The target is the ATP synthase F1 subunit delta from Niabella.

Target sequence: MLNPRLAHRYAKALLDIAVEKGQLDQVFADIQWLQAVCKSNSDFVSLMRSPIIKADKKQKIVEAVAKGNIGEITSGFIRLLISKARESHLPEILTAFVALYKRHNNINTVKLTTAVAVSDATKNGIIAQVKKAAGVEKVELEETVNPDIIGGFVLEMGDKMVDASIAYDLREVAKQFKNNDFIYKVR

Starting binder sequence: DDMSPEDLEELEEIKRLLRREIAADSGPSPASRRRRRRLAAAFAPEMMALLREIARSEGDPEAAERAFDRFDERLEEFEEALERAQ

Modelled complex:
Amino acid sequence: MLNPRLAHRYAKALLDIAVEKGQLDQVFADIQWLQAVCKSNSDFVSLMRSPIIKADKKQKIVEAVAKGNIGEITSGFIRLLISKARESHLPEILTAFVALYKRHNNINTVKLTTAVAVSDATKNGIIAQVKKAAGVEKVELEETVNPDIIGGFVLEMGDKMVDASIAYDLREVAKQFKNNDFIYKVR
Amino acid sequence: DDMSPEDLEELEEIKRLLRREIAADSGPSPASRRRRRRLAAAFAPEMMALLREIARSEGDPEAAERAFDRFDERLEEFEEALERAQ
């Protein structure tokens, strides 16, 4: 049975390096291309999973399939997988990367639920506080007005709770509503 | 996510190794990359057929060796074409 934590660790490492080098979208395109290869070429996956085929031949197979089609970050990642004898997990690692990529993008979307519509100045203040507290450059604010919430607002960032430093900063913004019954989540 | 200290150590080791793999290889320009992708697409059907031949020859060492030799020859031609496309 595949170890989901192993696939997650490799996928997370790739995501982190792609972000660090400013090539996340390029790497994502490479990963999607590799997923398509795996789905359309079961023989490729079988060869990667074969315990009989030596690592140097697996390297040649991957080079033949991927060279010229993927970038250096993704190419280096595949070489690393083979050197660590993890290439049999390639399809699962690709799936985990796609999930992490989608989660990474959703961290930048913030849902604000308020009892009454708030001014643009207040929205911009909330966006600035979220950018600062979460360390992100892009935030999309989705506003929902729900009169049934009592005296405050609910701030959600994906599925996650906002951490304590974000919660403190947002309490300072919430003082502008005169009611500070503050609820938040961070994905 | 919620990773154990041991998981975090492994993650950081994987990242260190990946940085080393990337640093050992210089990437091509965007224009060269587009040319290389077009060339790879032209080679793809034959390379996939050779991979199928290799997969079908598992369990027959002589057939596998012949299939890999044919694969190696075509791969060398592809690599030469890639070098000219730089």
């Amino acid at each position: 049975m595949l170890n989901p934590r192993l696939a997650h660790r490799y996928a997370k490492a790739l995501l982190d390096i792609a972000v660090e080098k400013g090539q996340l979208d390029q790497v994502f395109a490479d990963i999607q291309w590799l997923q398509a290869v795996c789905k359309s070429n079961s023989d490729f996956v079988s060869l990667m999973r074969s315990p009989i085929i030596k690592a140097d031949k697996k390297q040649k197979i991957v080079e033949a399939v991927a060279k010229g089609n993927i970038g250096e970050i993704t190419s280096g990642f595949i070489r690393l997988l083979i050197s660590k004898a993890r290439e049999s997990h390639l399809p699962e690692i690709l799936t985990a990367f796609v999930a992490l990529y989608k989660r990474h993008n959703n961290i930048n979307t913030v849902k604000l639920t308020t009892a009454v519509a708030v001014s643009d100045a207040t929205k911009n203040g909330i966006i600035a506080q979220v950018k600062k507290a979460a360390g992100v450059e892009k935030v999309e604010l989705e506003e929902t007005v729900n009169p049934d919430i009592i005296g405050g607002f609910v701030l959600e960032m994906g599925d996650k709770m906002v951490d304590a430093s974000i919660a403190y900063d947002l309490r300072e913004v919430a003082k502008q509503f005169k009611n500070n019954d503050f609820i938040y989540k961070v994905r | 996510d919620d990773m154990s200290p041991e998981d975090l150590e492994e993650l950081e080791e994987i990242k260190r190794l990946l940085r080393r793999e990337i640093a050992a290889d210089s990437g091509p320009s965007p224009a060269s990359r587009r040319r290389r992708r077009r060339l790879a697409a032209a080679f793809a059907p034959e390379m996939m057929a050779l991979l199928r031949e290799i997969a079908r020859s598992e369990g027959d060492p002589e057939a596998a060796e012949r299939a890999f030799d044919r694969f190696d020859e075509r791969l060398e031609e592809f690599e030469e074409a890639l070098e000219r496309a730089q």

Every structure and outcome here is a computational prediction, and none has been confirmed by experiment.

If we introduce K15H+R19K+I54M, should we expect the binder to improve? Binder K15 and R19 both lie against target I17 and form salt bridges with target D16 and E20 respectively, while binder I54 grazes target L47. No, expect a decline. The variant has no reliably placed complex, so we cannot read its contacts or single out a culprit.

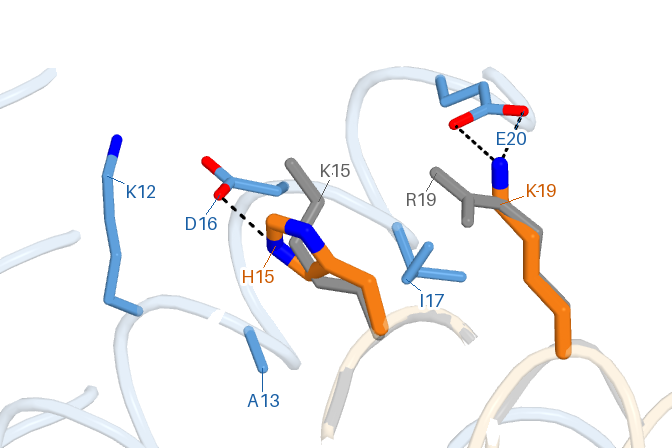
K15H and R19K near target D16, I17 and E20, with old side chains gray, new ones orange and target residues blue. In every panel, a dashed line is a polar contact in that particular model; the description keeps to bonds found in a majority of the models.

Would S26P+L51I mature affinity? In the binder, loop residue S26 brushes target E72, and L51 in helix 2 rests on target L47 and I61. Yes, predicted affinity rises greatly, and this becomes the best design so far. P26 still only brushes E72, I51 keeps I61, and binder F78 gains target K67. Proline may stiffen the loop, or isoleucine may fit better, but the contacts hardly explain so large a gain.

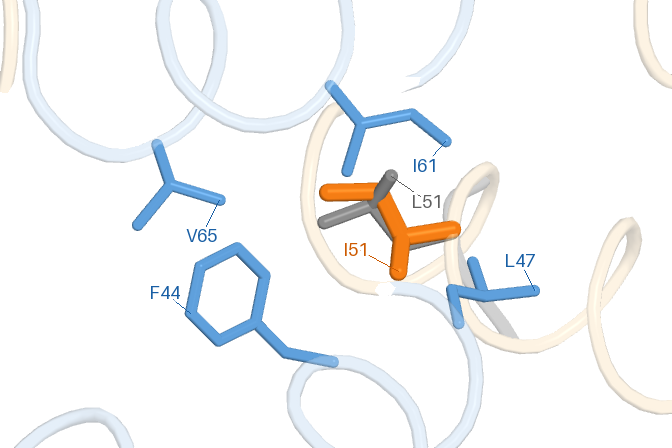
L51I among target F44, L47, I61 and V65.

Is the binder worse after R36Q, which replaces a helix 2 arginine skimming target K67 and G68? No, it is predicted to bind better, and we carry R36Q forward. Q36 skims only G68. Binder R33 gains a salt bridge with target E72, while binder F78 and E79 lose K67. Removing a positive charge near that lysine plausibly eases repulsion.

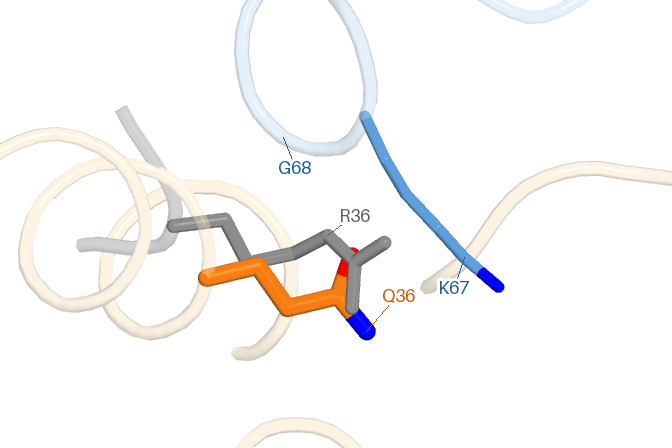
R36Q beside target K67 and G68.

Would P28Y+R33M hurt the binder's grip? Loop residue P28 just reaches target E72, the salt-bridge partner of binder R33. Yes, the modelled grip weakens. Y28 finds no stable partner, and M33 merely brushes target G68. The lost bridge or a looser loop could be responsible, and this pair cannot tell us which.

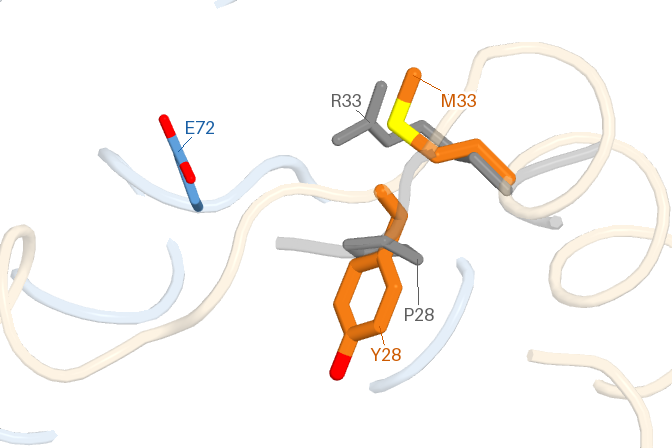
R33M and P28Y near target E72.

Would swapping in E10Q+A55L+L75S improve our design? Binder E10 pairs with target R9, A55 nestles against target D43 and L47, and L75 lies on target K60 and A64. No, the prediction is a large setback. Q10 touches R9 without the salt bridge, L55 trades L47 for target S46, and S75 scarcely reaches A64. Lost charge pairing, added bulk and lost hydrophobic cover may each contribute.

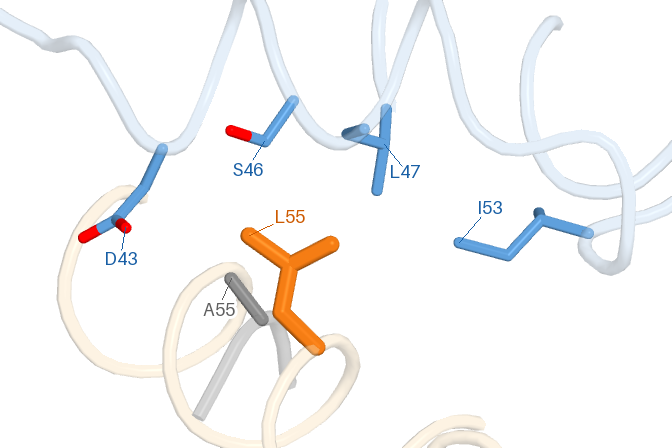
A55L near target D43, S46, L47 and I53.

Should we worry about L17A+P28Y? Binder L17 leans on target L80, and P28 sits at the edge of target E72. Yes, binding is predicted to worsen. A17 hardly reaches L80, although Y28 now meets target K67 and makes a backbone hydrogen bond to E72. Shortening the leucine probably costs packing, but P28Y appears in both this decline and an earlier one, so it is also suspect.

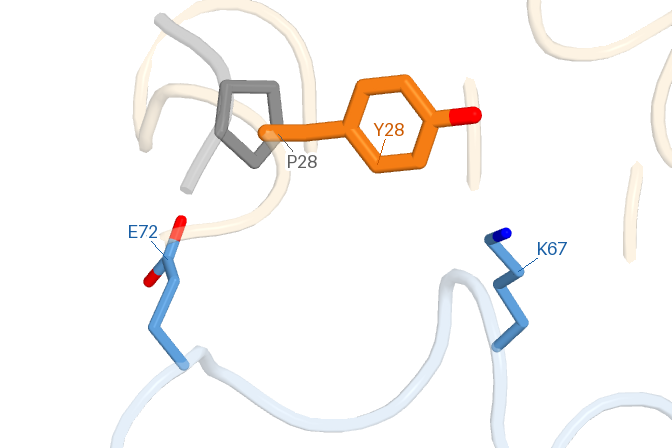
P28Y beside target K67 and E72.

Should we expect an improvement from E9D, at a helix 1 position with no lasting target contact? No, expect no meaningful change. D9 likewise has no partner and keeps the same charge, so the target probably notices little.

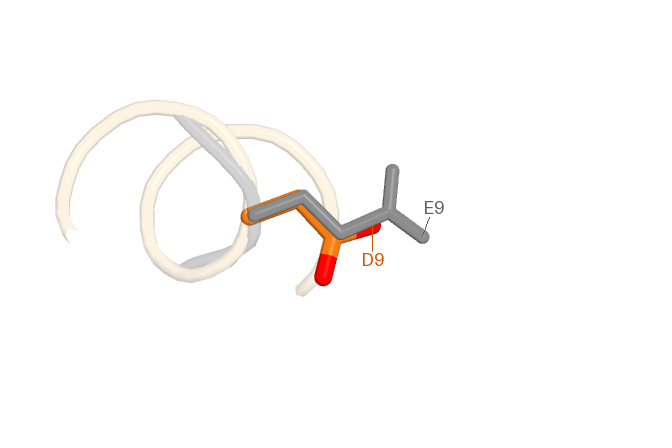
E9D, with no target residue close enough to draw.

Would K15F+R33H+R52H strengthen binding? Binder K15 covers target A13, D16 and I17 and pairs with D16, R33 pairs with target E72, and R52 rests on target D43. No, predicted affinity falls sharply. F15 loses A13 and the salt bridge, H33 only grazes target I70 and G71, and H52 hydrogen-bonds to D43. Binder L18 also loses target G76. Stripping positive charges that face acidic residues may be costly, though we cannot yet apportion the loss.

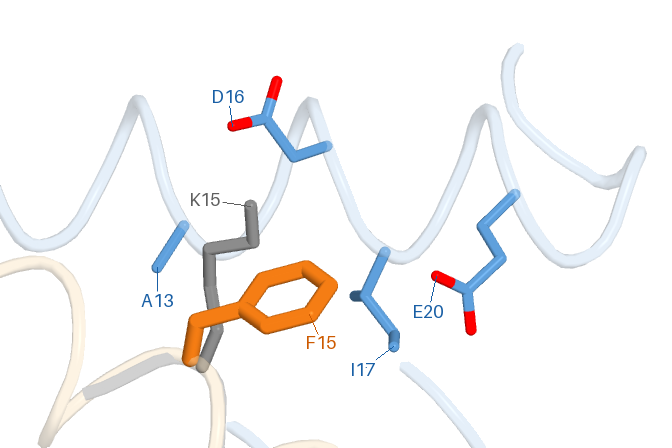
K15F near target A13, D16, I17 and E20.

Is the binder worse with L18E+F78I? Binder L18 sits among target L14, I17, G76 and F77, while F78 lightly touches target E63, A64 and K67. Yes, it is predicted to bind far worse. E18 keeps I17 and F77, hydrogen-bonding to the latter's backbone, but loses L14 and G76, and I78 has no steady contact. A carboxylate in a hydrophobic pocket is the likelier cause, though it is not tested alone.

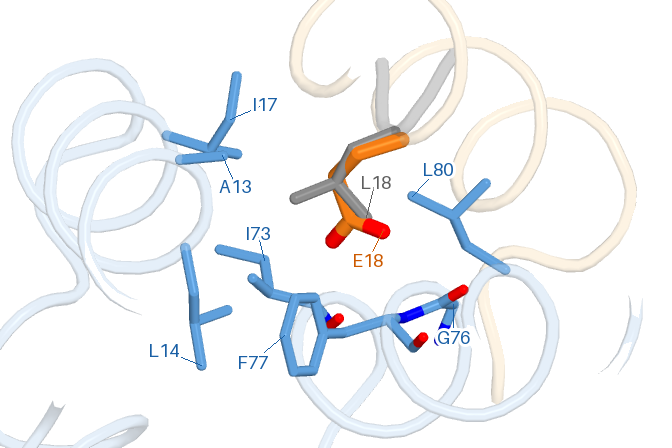
L18E among target L14, I17, G76, F77 and L80.

Would M48Q loosen the grip of helix 2, where the methionine lies against target N41? No, computed binding holds steady. Q48 only brushes N41, and binder R52 gains a salt bridge with target D43. Perhaps these offset each other, or the spot simply tolerates a polar side chain.

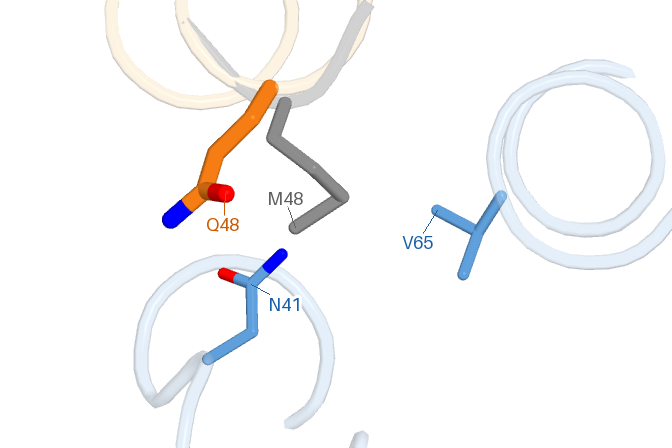
M48Q near target N41 and V65.

Would E21Q+I54L+A64L beat the best design so far? Binder E21 touches target G76 and L80 and holds target R79 by a salt bridge and a backbone hydrogen bond. Binder I54 rests on target L47, and binder A64 has no regular partner. Yes, an improvement is predicted, and all three replacements are kept. Q21 loses L80 and exchanges the salt bridge for a hydrogen bond, L54 adds target I61, and L64 grazes target I52. Binder I51 gains target D43, F44 and L47. Fuller hydrophobic packing along helix 2 is a reasonable explanation, but no replacement earns the credit alone.

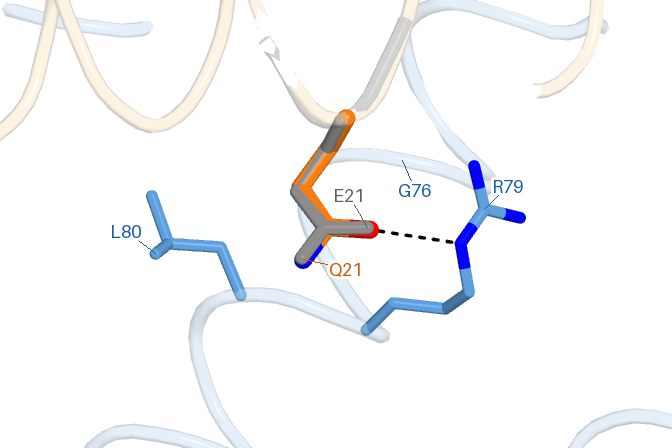
E21Q beside target G76, R79 and L80.

Need we fear E65D, at a helix 3 glutamate that makes no steady contact with the target? No, it leaves predicted binding about the same. D65 also stays out of the interface, which presumably makes the shorter acid harmless.

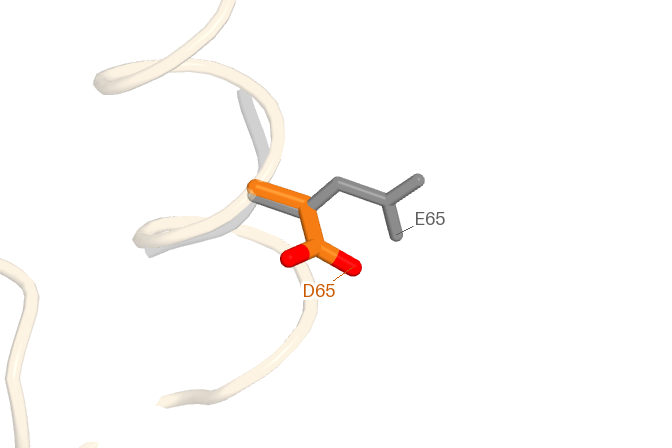
E65D, with no target residue near enough to show.

If we introduce R19K by itself, replacing the arginine that lies on target I17 and pairs with target E20, should the binder improve? No, expect little difference. K19 preserves both interactions, so either positive side chain seems to serve. This points toward K15H or I54M in the first variant's decline, although the background has since changed.

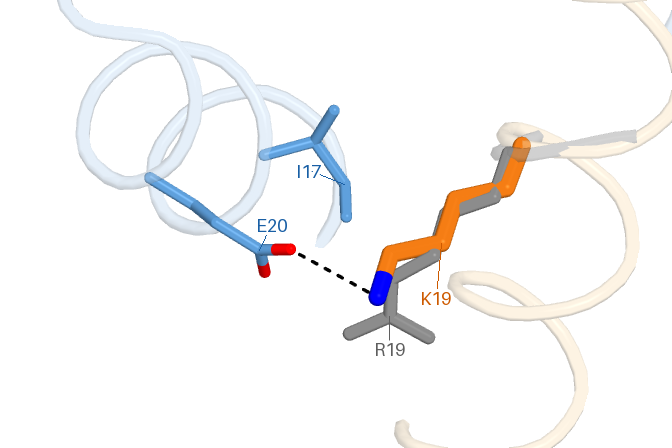
R19K beside target I17 and E20.

Would R33M alone, replacing the salt-bridge partner of target E72, raise affinity? No, predicted affinity stays flat. M33 loses the bridge and only skims target G68 and I70. The bridge thus looks dispensable, which shifts suspicion for the P28Y+R33M decline toward the tyrosine.

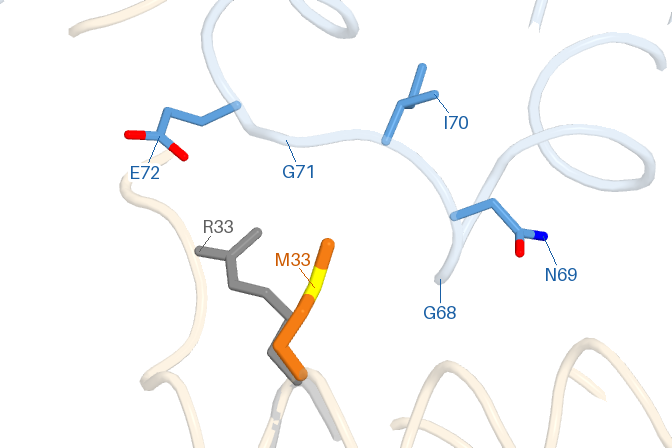
R33M near target G68, I70 and E72.

Is the binder worse after E58R, given that this helix 2 glutamate hydrogen-bonds to target S50 and touches target I52? No, it is predicted to bind about as well. R58 gives up both and settles on target L47, while binder F68 loses target I53. The new packing may compensate, or the original contacts may count for little.

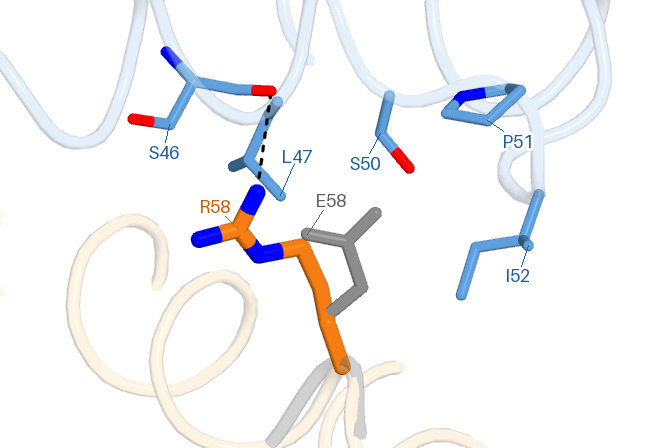
E58R near target L47, S50 and I52.

Would E6G+D25V+E65D hurt the grip? Binder E6 and E65 have no settled partners, while loop residue D25 forms a salt bridge with target R79. No, modelled binding holds steady. None of the new residues makes a lasting contact, and binder R33 also loses target E72. These loop-side charge pairs are probably exposed to water, where they add little.

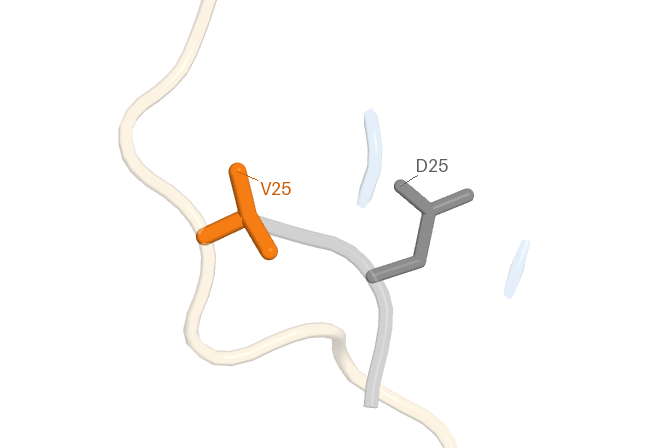
D25V, with the old binder laid onto the new pose and no target residue close enough to draw.

Would swapping in K15F alone improve matters, where the lysine spans target A13, D16 and I17 and pairs with D16? No, a setback is predicted. F15 touches D16 and I17 but loses A13 and the salt bridge. Binder I14 also loses target R9, and binder Q21 loses target G76 and its backbone hydrogen bond to target R79. Lysine likely suits this site by offering both a greasy stem and a charged tip, consistent with the decline of every variant that replaces it.

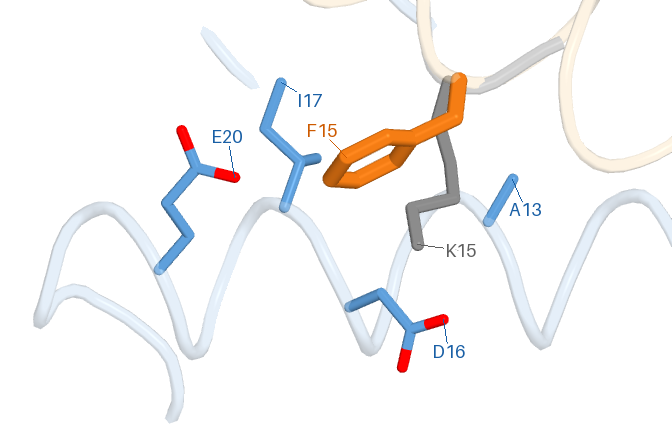
K15F as a single replacement near target A13, D16, I17 and E20.

The best design overall carries E21Q+S26P+R36Q+L51I+I54L+A64L. It is predicted to bind far better than the start, with a confidently modelled interface.

Final binder sequence: DDMSPEDLEELEEIKRLLRRQIAADPGPSPASRRRQRRLAAAFAPEMMALIRELARSEGDPEALERAFDRFDERLEEFEEALERAQ

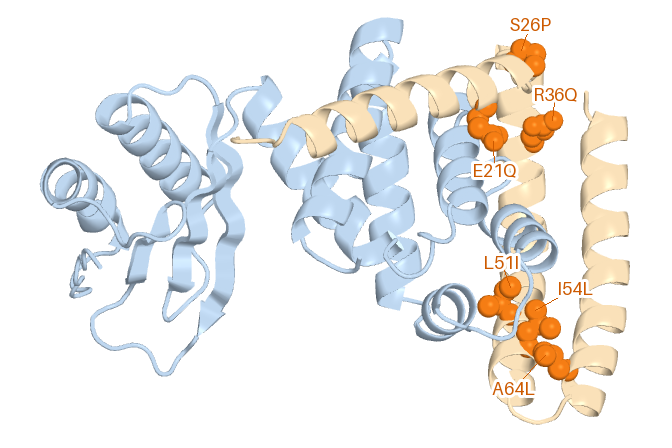
The final complex, with the target pale blue, the binder pale orange and side chains that differ from the start as orange spheres.

So what does this target want? The predictions favor hydrophobic side chains from all three binder helices. In helix 1, L18 fills the pocket at target L14, I17, G76 and F77, with L17 on target L80. In helix 2, I51 and L54 cover target L47 and I61, beside a small A55. In helix 3, F71 and L75 lie on target K60 and A64. These preferences rest on modelled contacts and combined replacements, so individual contributions remain uncertain.

The clearest single-position lessons are to keep lysine at binder position 15, facing target D16, and to prefer neutral glutamine to arginine at 36, near target K67. Position 19 accepts lysine or arginine opposite target E20, while 9, 25, 33, 48, 58 and 65 tolerate the replacements tried. The predictions favor retaining P26, Q21 and L64 with the replacements they arrived alongside, and E10 opposite target R9. They argue against a ring at 15 and, more tentatively, against a charge at 18, tyrosine at 28, added bulk at 55, or trimming the leucines at 17 and 75.